Lysines that call for a countercharge, polar groups that need hydrogen bonds and exposed hydrophobic side chains all share one site on this UBP-type domain-containing protein. The binder, an antibody Fv, has to accommodate that mixture with neighbouring loops.

Target sequence: MPKKDQQDQCEHISQADLEKSGNTEGCEECEKTGSDWVHLRLCLTCGHVGCCDASRNKHGTKHFKNTMHPAIRSFEPGESWKWCFVDEIFVE

Starting Fv: VH: EVQLVQSGAEVKKPGASVKVSCKASGYTFTDKVIHWVRQAPGQGLEWIGGINPDDGLIIYRRKFQGRVTMTADTSTSTVYMELSSLRSEDTAVYYCARNERVGPLYWGQGTLVTVSS VL: DVQVTQSPSSLSASVGDRVTITCRSSQSNSDLNQDNVVSWYLHKPGKAPQLLIYETSKRLSGVPDRFSGSGSGTDFTLTISSLQPEDFATYYCMQSSGAFNTFGQGTKVEIK

Modelled complex:
């Protein structure tokens, strides 16, 4: 569940470049190996596009663990939510 | 060959601060996150936090939030961990370790920090 | 916060024995569809920790095949199939969940 009452206190998201462009159209790592993904996430620090945790490879979360980049947004059409791995909150 | 070489042992009084350095070589310094881990006498390993030297992004374990500061100097390929308001419980060997996909893999030799009156 | 508990805290065994160490966390991999990633480290006094097993069951290159890892969810196991004299050490599991890395309290393996 989102922690709506803590939304305005997440400085990782509030200080992020919310207009960050994706470096690739699909999951960067999956494209290199020909693997499938379910949904895409965009790293708001560097533009890395990785697959979601419902995907086999979970490259979005692996990118966070490898870089410490704390904030992502959905990279799916029609979705605007952001997630902070450090504060563990969604922001709409 | 990857090497992480840490600064020497330190003896400090309660309430002081300590700054431990970790100089990296054998790879492109900004490519990898550096973790800090400690072990107090008779205790297990305890992760303190990690720093990405490329952009300076840092995560601290919540227990240390407010007392620890990590920095990176790309010109010397060195990361630093500073722990303030030292207590006797902070006596430990402090390690830096280079992150790999699977977690910390290449470790420094350790730095003994002793906090005593 | 995630808590990671190893069992047993210590054990004594003879060369050639099969040794099993358990790692249990307070958090399962079903939360937010996160992967539980467990690694196993060997630590000897005066030396840096040494990675043995990553991604629960994958042996790091150069680690003898007597070491194996298994598990899922909240329960993970390191097995040493035939204990050797050099395996006297303290073993740690490390679990990454969310933003943080958490070590178990350690299991000291003493060669009897």
């Amino acid at each position: 569940m989102p922690k709506k009452d803590q939304q305005d206190q997440c400085e990782h998201i509030s200080q992020a470049d919310l207009e960050k462009s994706g470096n690739t159209e699909g999951c960067e790592e999956c494209e290199k190996t020909g693997s499938d993904w379910v949904h895409l996430r965009l790293c708001l620090t560097c533009g890395h596009v990785g697959c979601c945790d419902a995907s086999r490879n979970k490259h979005g979360t692996k990118h966070f663990k490898n870089t410490m980049h704390p904030a992502i947004r959905s990279f799916e059409p029609g979705e605007s939510w952001k997630w902070c791995f450090v504060d563990e909150i969604f922001v709409e | 060959e990857v090497q992480l070489v840490q600064s020497g042992a330190e003896v400090k009084k309660p309430g002081a601060s300590v700054k431990v350095s970790c100089k990296a070589s054998g790879y492109t310094f900004t490519d990898k996150v550096i973790h800090w881990v400690r072990q107090a006498p008779g205790q297990g390993l305890e992760w303190i936090g990690g720093i990405n030297p490329d952009d300076g992004l840092i995560i601290y374990r919540r227990k240390f939030q407010g007392r620890v500061t990590m920095t990176a100097d790309t010109s010397t390929s060195t990361v630093y961990m500073e722990l303030s308001s030292l207590r006797s419980e902070d006596t430990a060997v402090y390690y830096c370790a280079r992150n790999e996909r699977v977690g910390p893999l290449y470790w420094g030799q350790g730095t003994l920090v002793t906090v005593s009156s | 916060d995630v808590q990671v508990t190893q069992s047993p805290s210590s054990l004594s065994a003879s060369v050639g024995d099969r040794v099993t160490i358990t790692c249990r966390s307070s958090q399962s991999n079903s939360d937010l569809n996160q992967d539980n990633v467990v690694s196993w480290y060997l630590h000897k006094p005066g030396k840096a920790p040494q990675l043995l097993i990553y991604e629960t069951s994958k042996r790091l290159s150069g680690v003898p095949d007597r070491f194996s890892g298994s598990g899922s969810g909240t329960d993970f196991t390191l097995t040493i199939s035939s204990l050797q004299p050099e395996d006297f050490a303290t073993y740690y599991c490390m679990q990454s969940s969310g933003a943080f890395n958490t070590f178990g309290q350690g299991t000291k393996v003493e060669i009897k």

All structures and binding effects here are computed predictions, not laboratory measurements. Binder residues carry HC (heavy chain) or LC (light chain), unprefixed residues are the target's, and numbering is sequential along each chain. Each candidate is built on and compared with the reference, the best design so far.

HC p.Gly50Ile, HC p.Asp55Asn and LC p.Ala99Phe together rank far worse than the starting Fv. Originally, HC Gly50 grazes Met68, HC Asp55 hydrogen-bonds to His69 and LC Ala99 rests against Val86. The two enlarged residues may crowd the interface, but the candidate cannot be placed reliably.

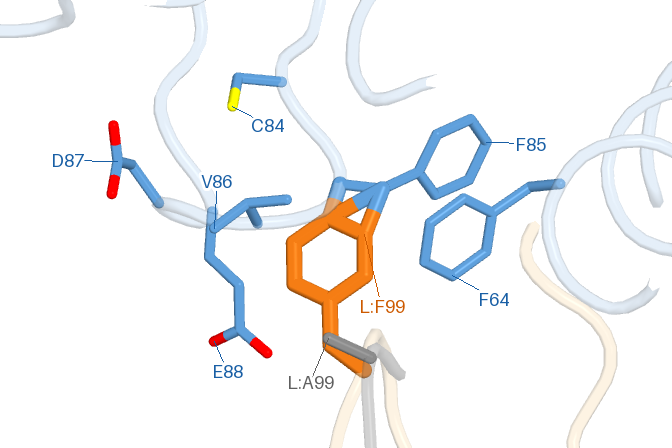
LC p.Ala99Phe near Phe64 and Val86, with the old side chain gray, the new one orange and target residues blue. Dashes in these pictures mark polar contacts in a single prediction; the text goes by what most predictions agree on, which may be fewer bonds.

With HC p.Gly50Ile and LC p.Asp35Thr, predicted binding is far weaker. Threonine cannot keep the salt bridge from LC Asp35 to Lys58, though without a dependable pose, crowding near Met68 is equally plausible.

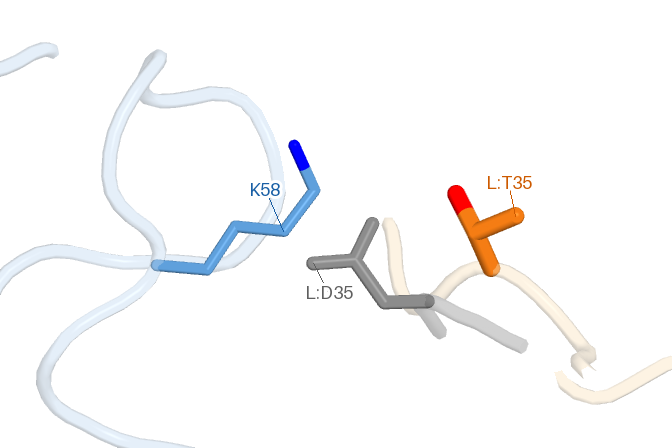
LC p.Asp35Thr beside Lys58.

The pair LC p.Leu32Tyr and LC p.Asp35Arg is strongly disfavored by the calculation. The leucine lay against Trp83, and arginine puts a positive charge where an acid paired with Lys58. Repulsion is a reasonable inference, although the new geometry is uncertain.

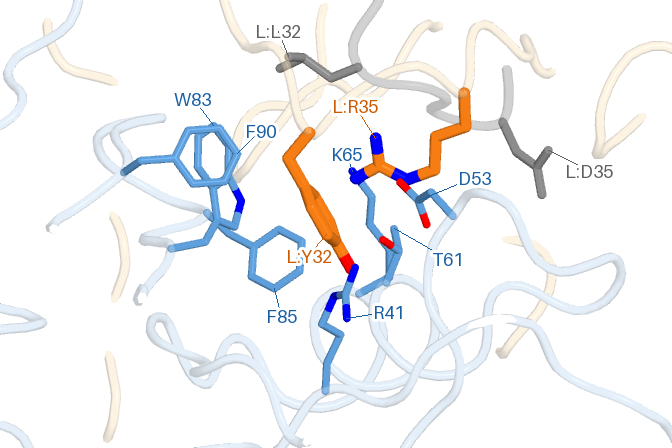
LC p.Leu32Tyr and LC p.Asp35Arg with Asp53, Trp83 and Phe90.

HC p.Glu100Gln with LC p.Ser96Glu ranks about the same. HC position 100 loses its faint contact with Asn66, and LC position 96 its backbone hydrogen bond to Lys65. A new salt bridge from LC Glu55 to Lys62 may compensate.

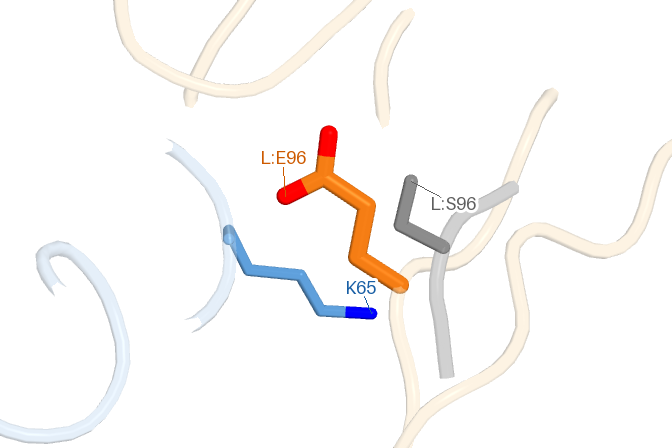
LC p.Ser96Glu beside Lys65.

Combining HC p.Glu100Pro and LC p.Asp35Ile makes the modelled interaction much weaker. No trustworthy pose emerges. The acid facing Lys58 is again removed, and proline could also distort the HC loop beside Asn66.

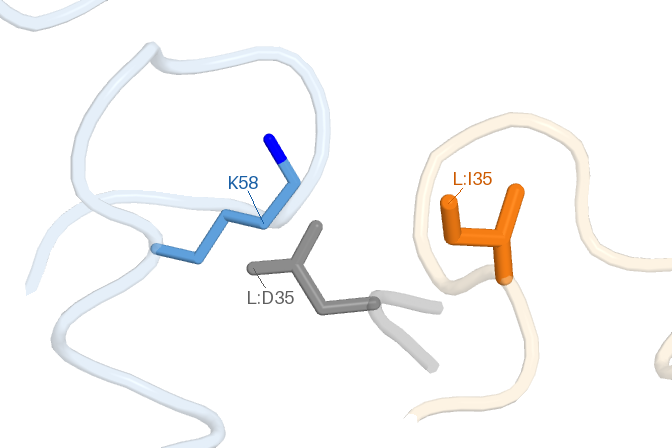
LC p.Asp35Ile near Lys58, overlaid on the reference pose.

The candidate carrying HC p.Val33Ala and HC p.Asn52Asp is predicted to bind far worse. In the reference, HC Val33 covers Thr67 and Met68, while HC Asn52 hydrogen-bonds to the Thr67 backbone. Alanine offers less surface and aspartate lacks the amide donor, so either could matter, but the pose is unresolved.

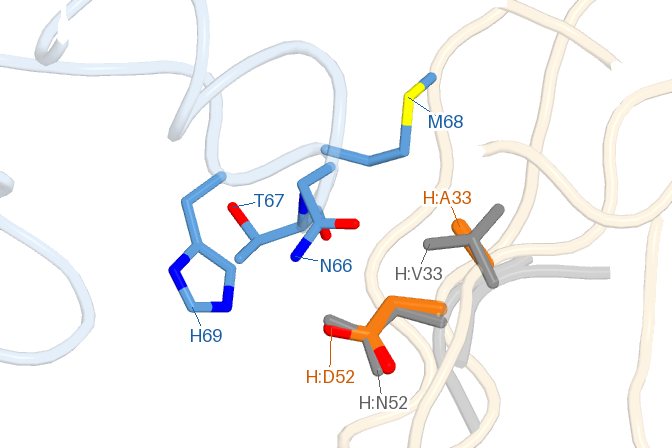
HC p.Asn52Asp and HC p.Val33Ala around Thr67 and Met68.

HC p.Gly50Pro, HC p.Asp55Asn and LC p.Leu32Phe leave predicted binding essentially unchanged. Proline meets Met68, phenylalanine reaches Trp81 and Phe90 as well as Trp83, and LC Glu55 pairs with Lys62. Lost hydrogen bonds to His69 and Lys65 may cancel these gains.

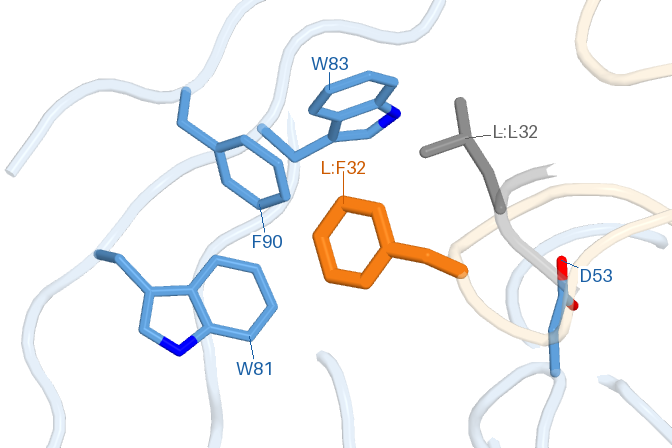
LC p.Leu32Phe among Trp81, Trp83 and Phe90.

Together, HC p.Asn52Thr and HC p.Asp55Ser rank worse, so the starting Fv remains the reference. The shorter hydroxyl side chains may not reach the former hydrogen-bond partners, the Thr67 backbone and His69, though their placement is uncertain.

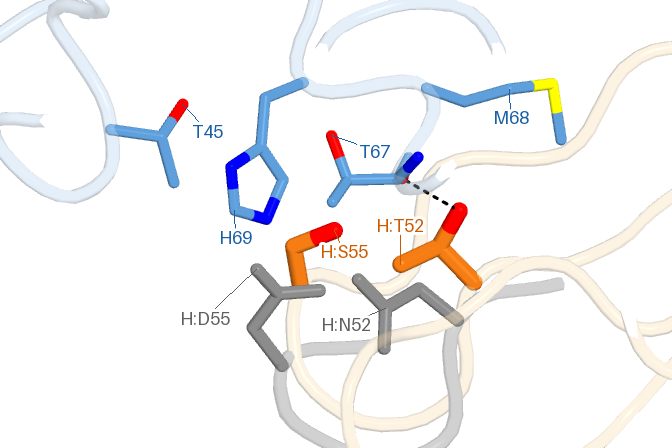
HC p.Asn52Thr and HC p.Asp55Ser near Thr67 and His69.

HC p.Asp55Tyr with HC p.Val102Gly ranks far better and becomes the reference. Tyrosine gives up the His69 hydrogen bond and finds no lasting partner. Glycine makes a backbone hydrogen bond to Asn66 where valine had no stable contact, perhaps because the loop can now settle differently. Elsewhere, HC Leu57 reaches Pro70 and LC Glu55 forms a salt bridge with Lys62, although LC Lys58 also approaches that positive charge. Neither change is tested alone, so the credit cannot be divided.

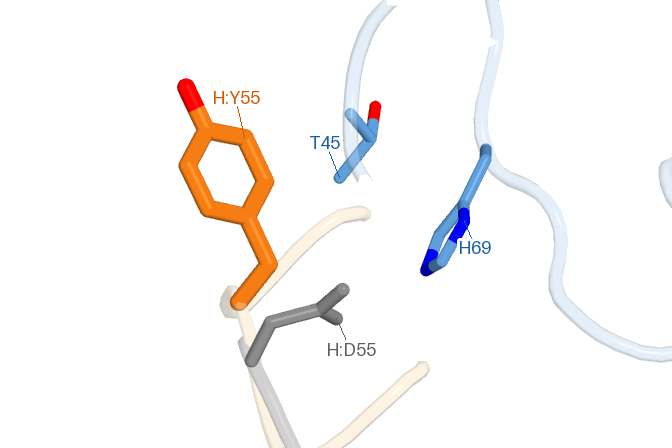
HC p.Asp55Tyr with Thr45 and His69.

Against this reference, HC p.Gly102Arg, LC p.Gln34Tyr and LC p.Ser96Ile give much weaker predicted binding. The replaced residues contacted Asn66, Asp53 and Lys65, respectively. All three grow, and arginine adds positive charge near a lysine-rich surface, but no reliable structure separates these possible causes.

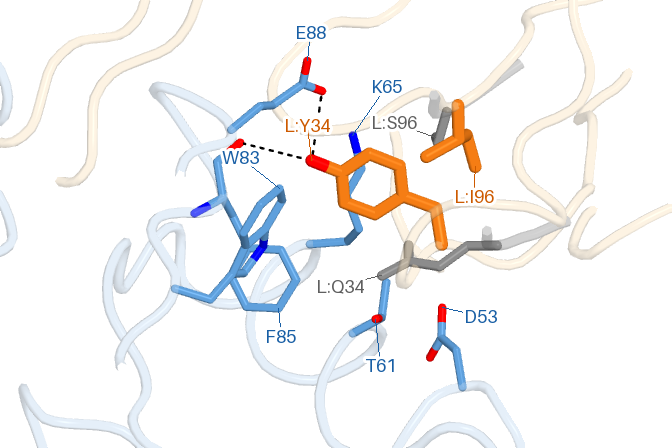
LC p.Gln34Tyr and LC p.Ser96Ile with Asp53 and Lys65.

The calculation is indifferent to LC p.Leu32Ser plus LC p.Ser96Asn. Serine abandons Trp83 and Phe90, while LC Asn96 makes a backbone hydrogen bond to Lys65. Either the effects offset each other or that aromatic patch contributes little.

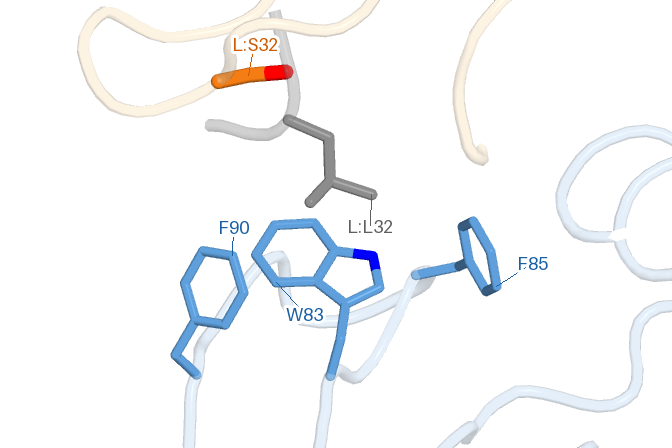
LC p.Leu32Ser near Trp83, Phe85 and Phe90.

With HC p.Val33Leu and HC p.Glu100Ser, the modelled interaction gets weaker. Leucine adds Asn66 to its contacts with Thr67 and Met68, and serine skims Asn66 as glutamate did. However, HC Leu57 loses His69, suggesting that the adjacent loop shifts.

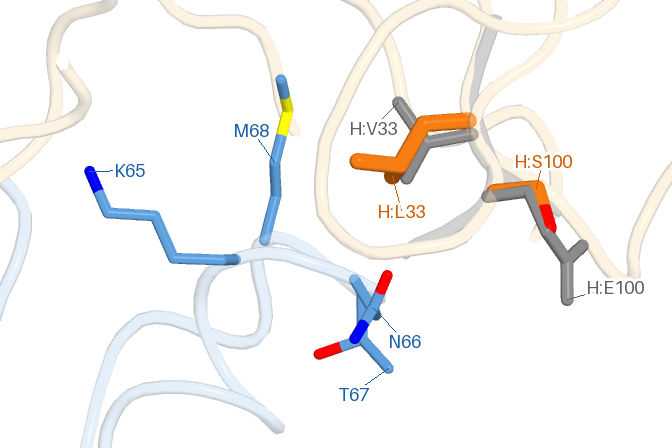
HC p.Val33Leu and HC p.Glu100Ser along Lys65 to Met68.

HC p.Asn99Glu and LC p.Gln34Gly are jointly disfavored by the calculation. Asn66 loses its hydrogen bonds to both HC Asn99 and HC Gly102. The new glycine bonds through its backbone to Asp53, and LC Asn33 gains Trp83 and Phe85, but these additions apparently cannot repay the loss.

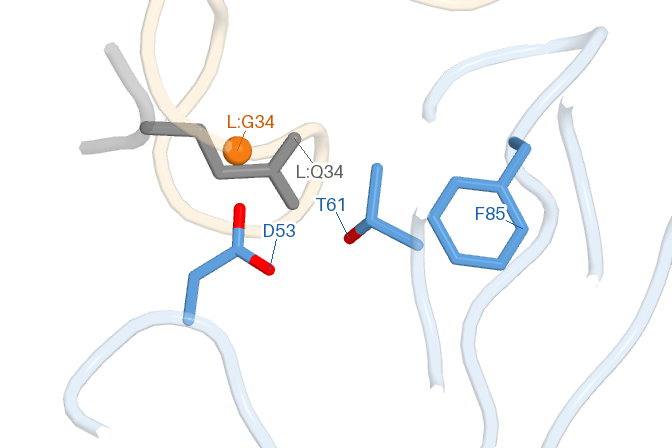
LC p.Gln34Gly with Asp53, Thr61 and Phe85.

The combination of HC p.Gly50Asn, HC p.Ile58Trp and HC p.Asn99Ile is predicted to bind worse. HC Asn50 lies against Met68, which the tryptophan only brushes. HC Ile99 touches Asn66, but its side chain cannot hydrogen-bond, and HC Ile59 loses Phe64 and Val86. Either the polar or the hydrophobic loss could be responsible.

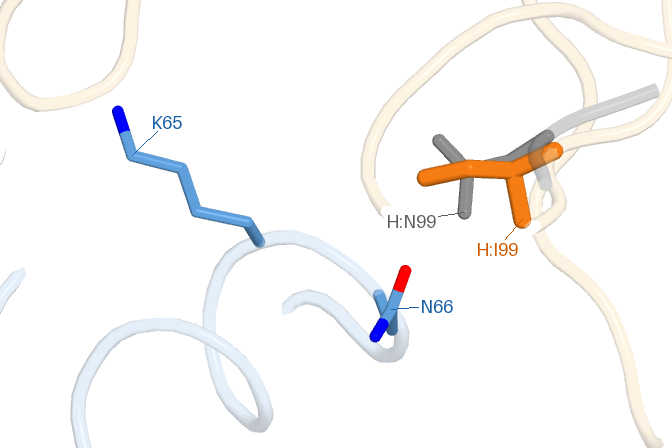
HC p.Asn99Ile beside Lys65 and Asn66.

After HC p.Phe29Leu, LC p.Gln34Ser and LC p.Val38Leu, the ranking holds steady. Neither leucine position engages the target before or after. LC position 34 releases Asp53, while LC Ser96 gains a hydrogen bond to Lys65, possibly an even trade.

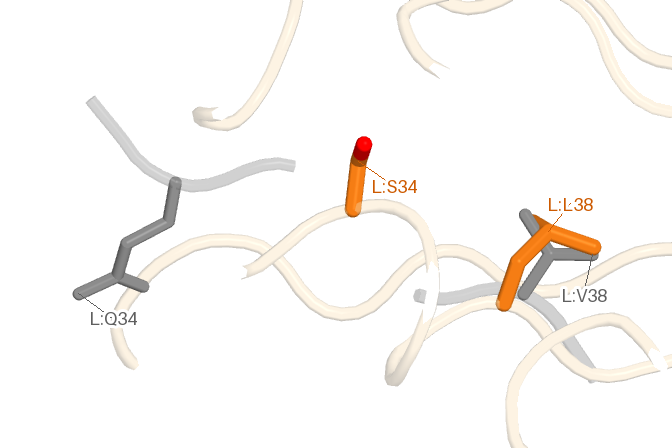
LC p.Gln34Ser and LC p.Val38Leu, with the old binder overlaid on the new pose and no target residue near enough to draw.

Predicted binding is weaker with HC p.Phe29Leu, HC p.Val33Ala and HC p.Leu57Val. HC position 29 stays out of contact, and HC Val57 adds Met68 to His69 and Pro70. Alanine keeps Met68 but loses Thr67, and the HC Asn99 hydrogen bond moves to the backbone of Asn66. Valine may be the best fit at HC position 33, although no replacement there comes alone.

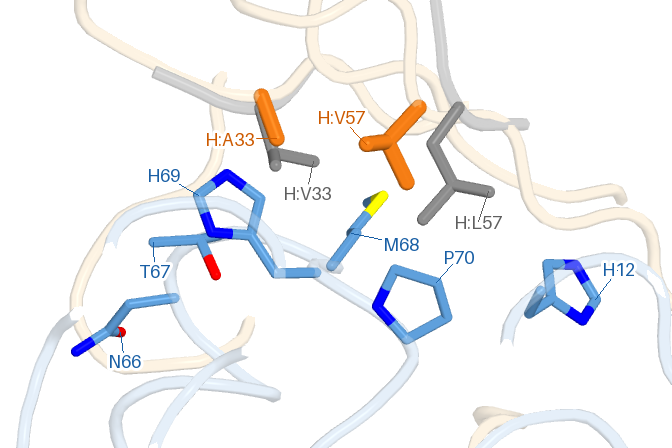
HC p.Leu57Val and HC p.Val33Ala along Asn66 to Pro70.

HC p.Leu57Pro, HC p.Arg101His and LC p.Val37Asp are favored by the calculation and carried forward. Proline contacts Met68 and His69, where leucine met His69 and Pro70. Histidine grazes Asn66 as arginine did, and LC position 37 still has no stable partner. The contacts alone do not explain the gain; a stiffer loop or less positive charge near the target's lysines might.

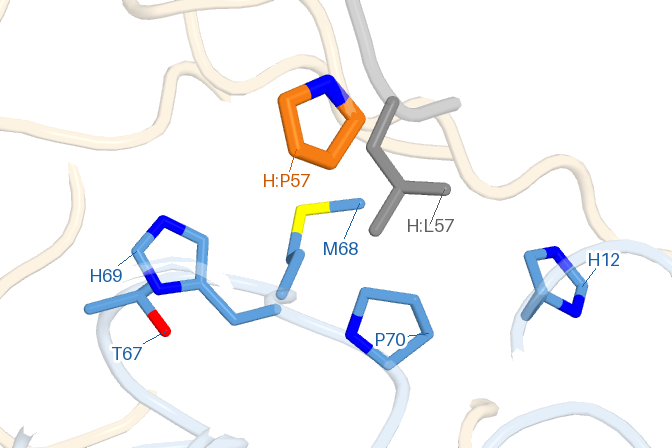
HC p.Leu57Pro with Met68, His69 and Pro70.

Adding HC p.Ile58Thr and HC p.Gly102Met leaves the ranking level, and the reference stands. HC position 58 remains off the target. Methionine keeps the backbone hydrogen bond to Asn66 and lies along Lys62 and Lys65, so glycine is not essential here. LC Ser96 gains a hydrogen bond to Lys65, but LC Asp35 and LC Glu55 lose packing against their lysines, which may offset the additions.

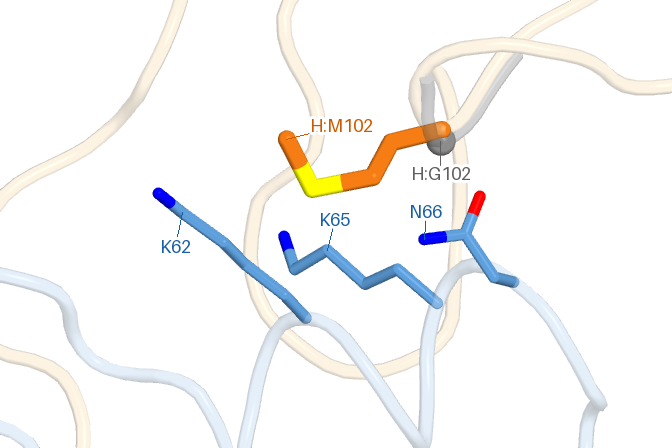
HC p.Gly102Met beside Lys62, Lys65 and Asn66.

The best design overall carries HC p.Asp55Tyr, HC p.Leu57Pro, HC p.Arg101His, HC p.Val102Gly and LC p.Val37Asp. It ranks far better than the start, and its interface is predicted with moderate confidence.

Final Fv: VH: EVQLVQSGAEVKKPGASVKVSCKASGYTFTDKVIHWVRQAPGQGLEWIGGINPDYGPIIYRRKFQGRVTMTADTSTSTVYMELSSLRSEDTAVYYCARNEHGGPLYWGQGTLVTVSS VL: DVQVTQSPSSLSASVGDRVTITCRSSQSNSDLNQDNDVSWYLHKPGKAPQLLIYETSKRLSGVPDRFSGSGSGTDFTLTISSLQPEDFATYYCMQSSGAFNTFGQGTKVEIK

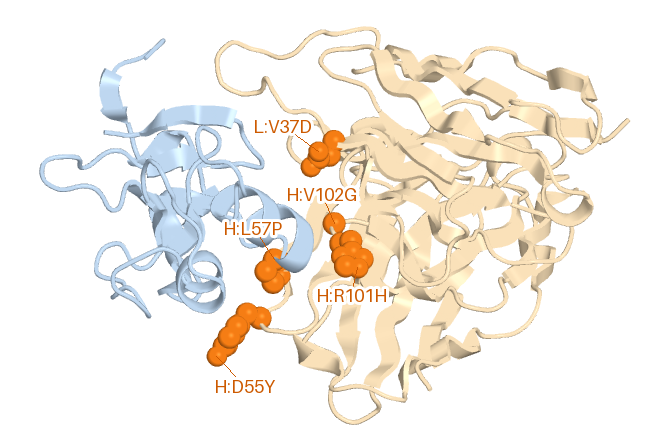
The whole final complex, with the target pale blue, the binder pale orange and side chains that differ from the start as orange spheres.

The predictions favor a binder that satisfies the polar end of the target's helix and covers the hydrophobic surface beside it. Asn66 takes hydrogen bonds from an amide at HC Asn99 and from the backbone of HC position 102, where glycine and methionine both serve. HC Asn52 bonds to the Thr67 backbone. Compact nonpolar residues supply the cover: HC Val33, HC Pro57 and HC Ile59 surround Met68, while HC Ile59 and LC Ala99 meet Phe64 and Val86. Acids at LC Asp35 and LC Glu55 pair with Lys58 and Lys62, and Lys65 is held by LC Ser96 and the backbone of LC Gly98.

Because the changes come in groups, the cautions are inferences. The calculation disfavors candidates that remove the LC Asp35 acid, replace HC Asn52 or HC Asn99, resize HC Val33, put isoleucine at HC position 50 or introduce arginine near the lysines. Extra contact around Trp83 and Phe90 brings no evident predicted benefit and appears a poor exchange for the hydrogen bonds to Asn66.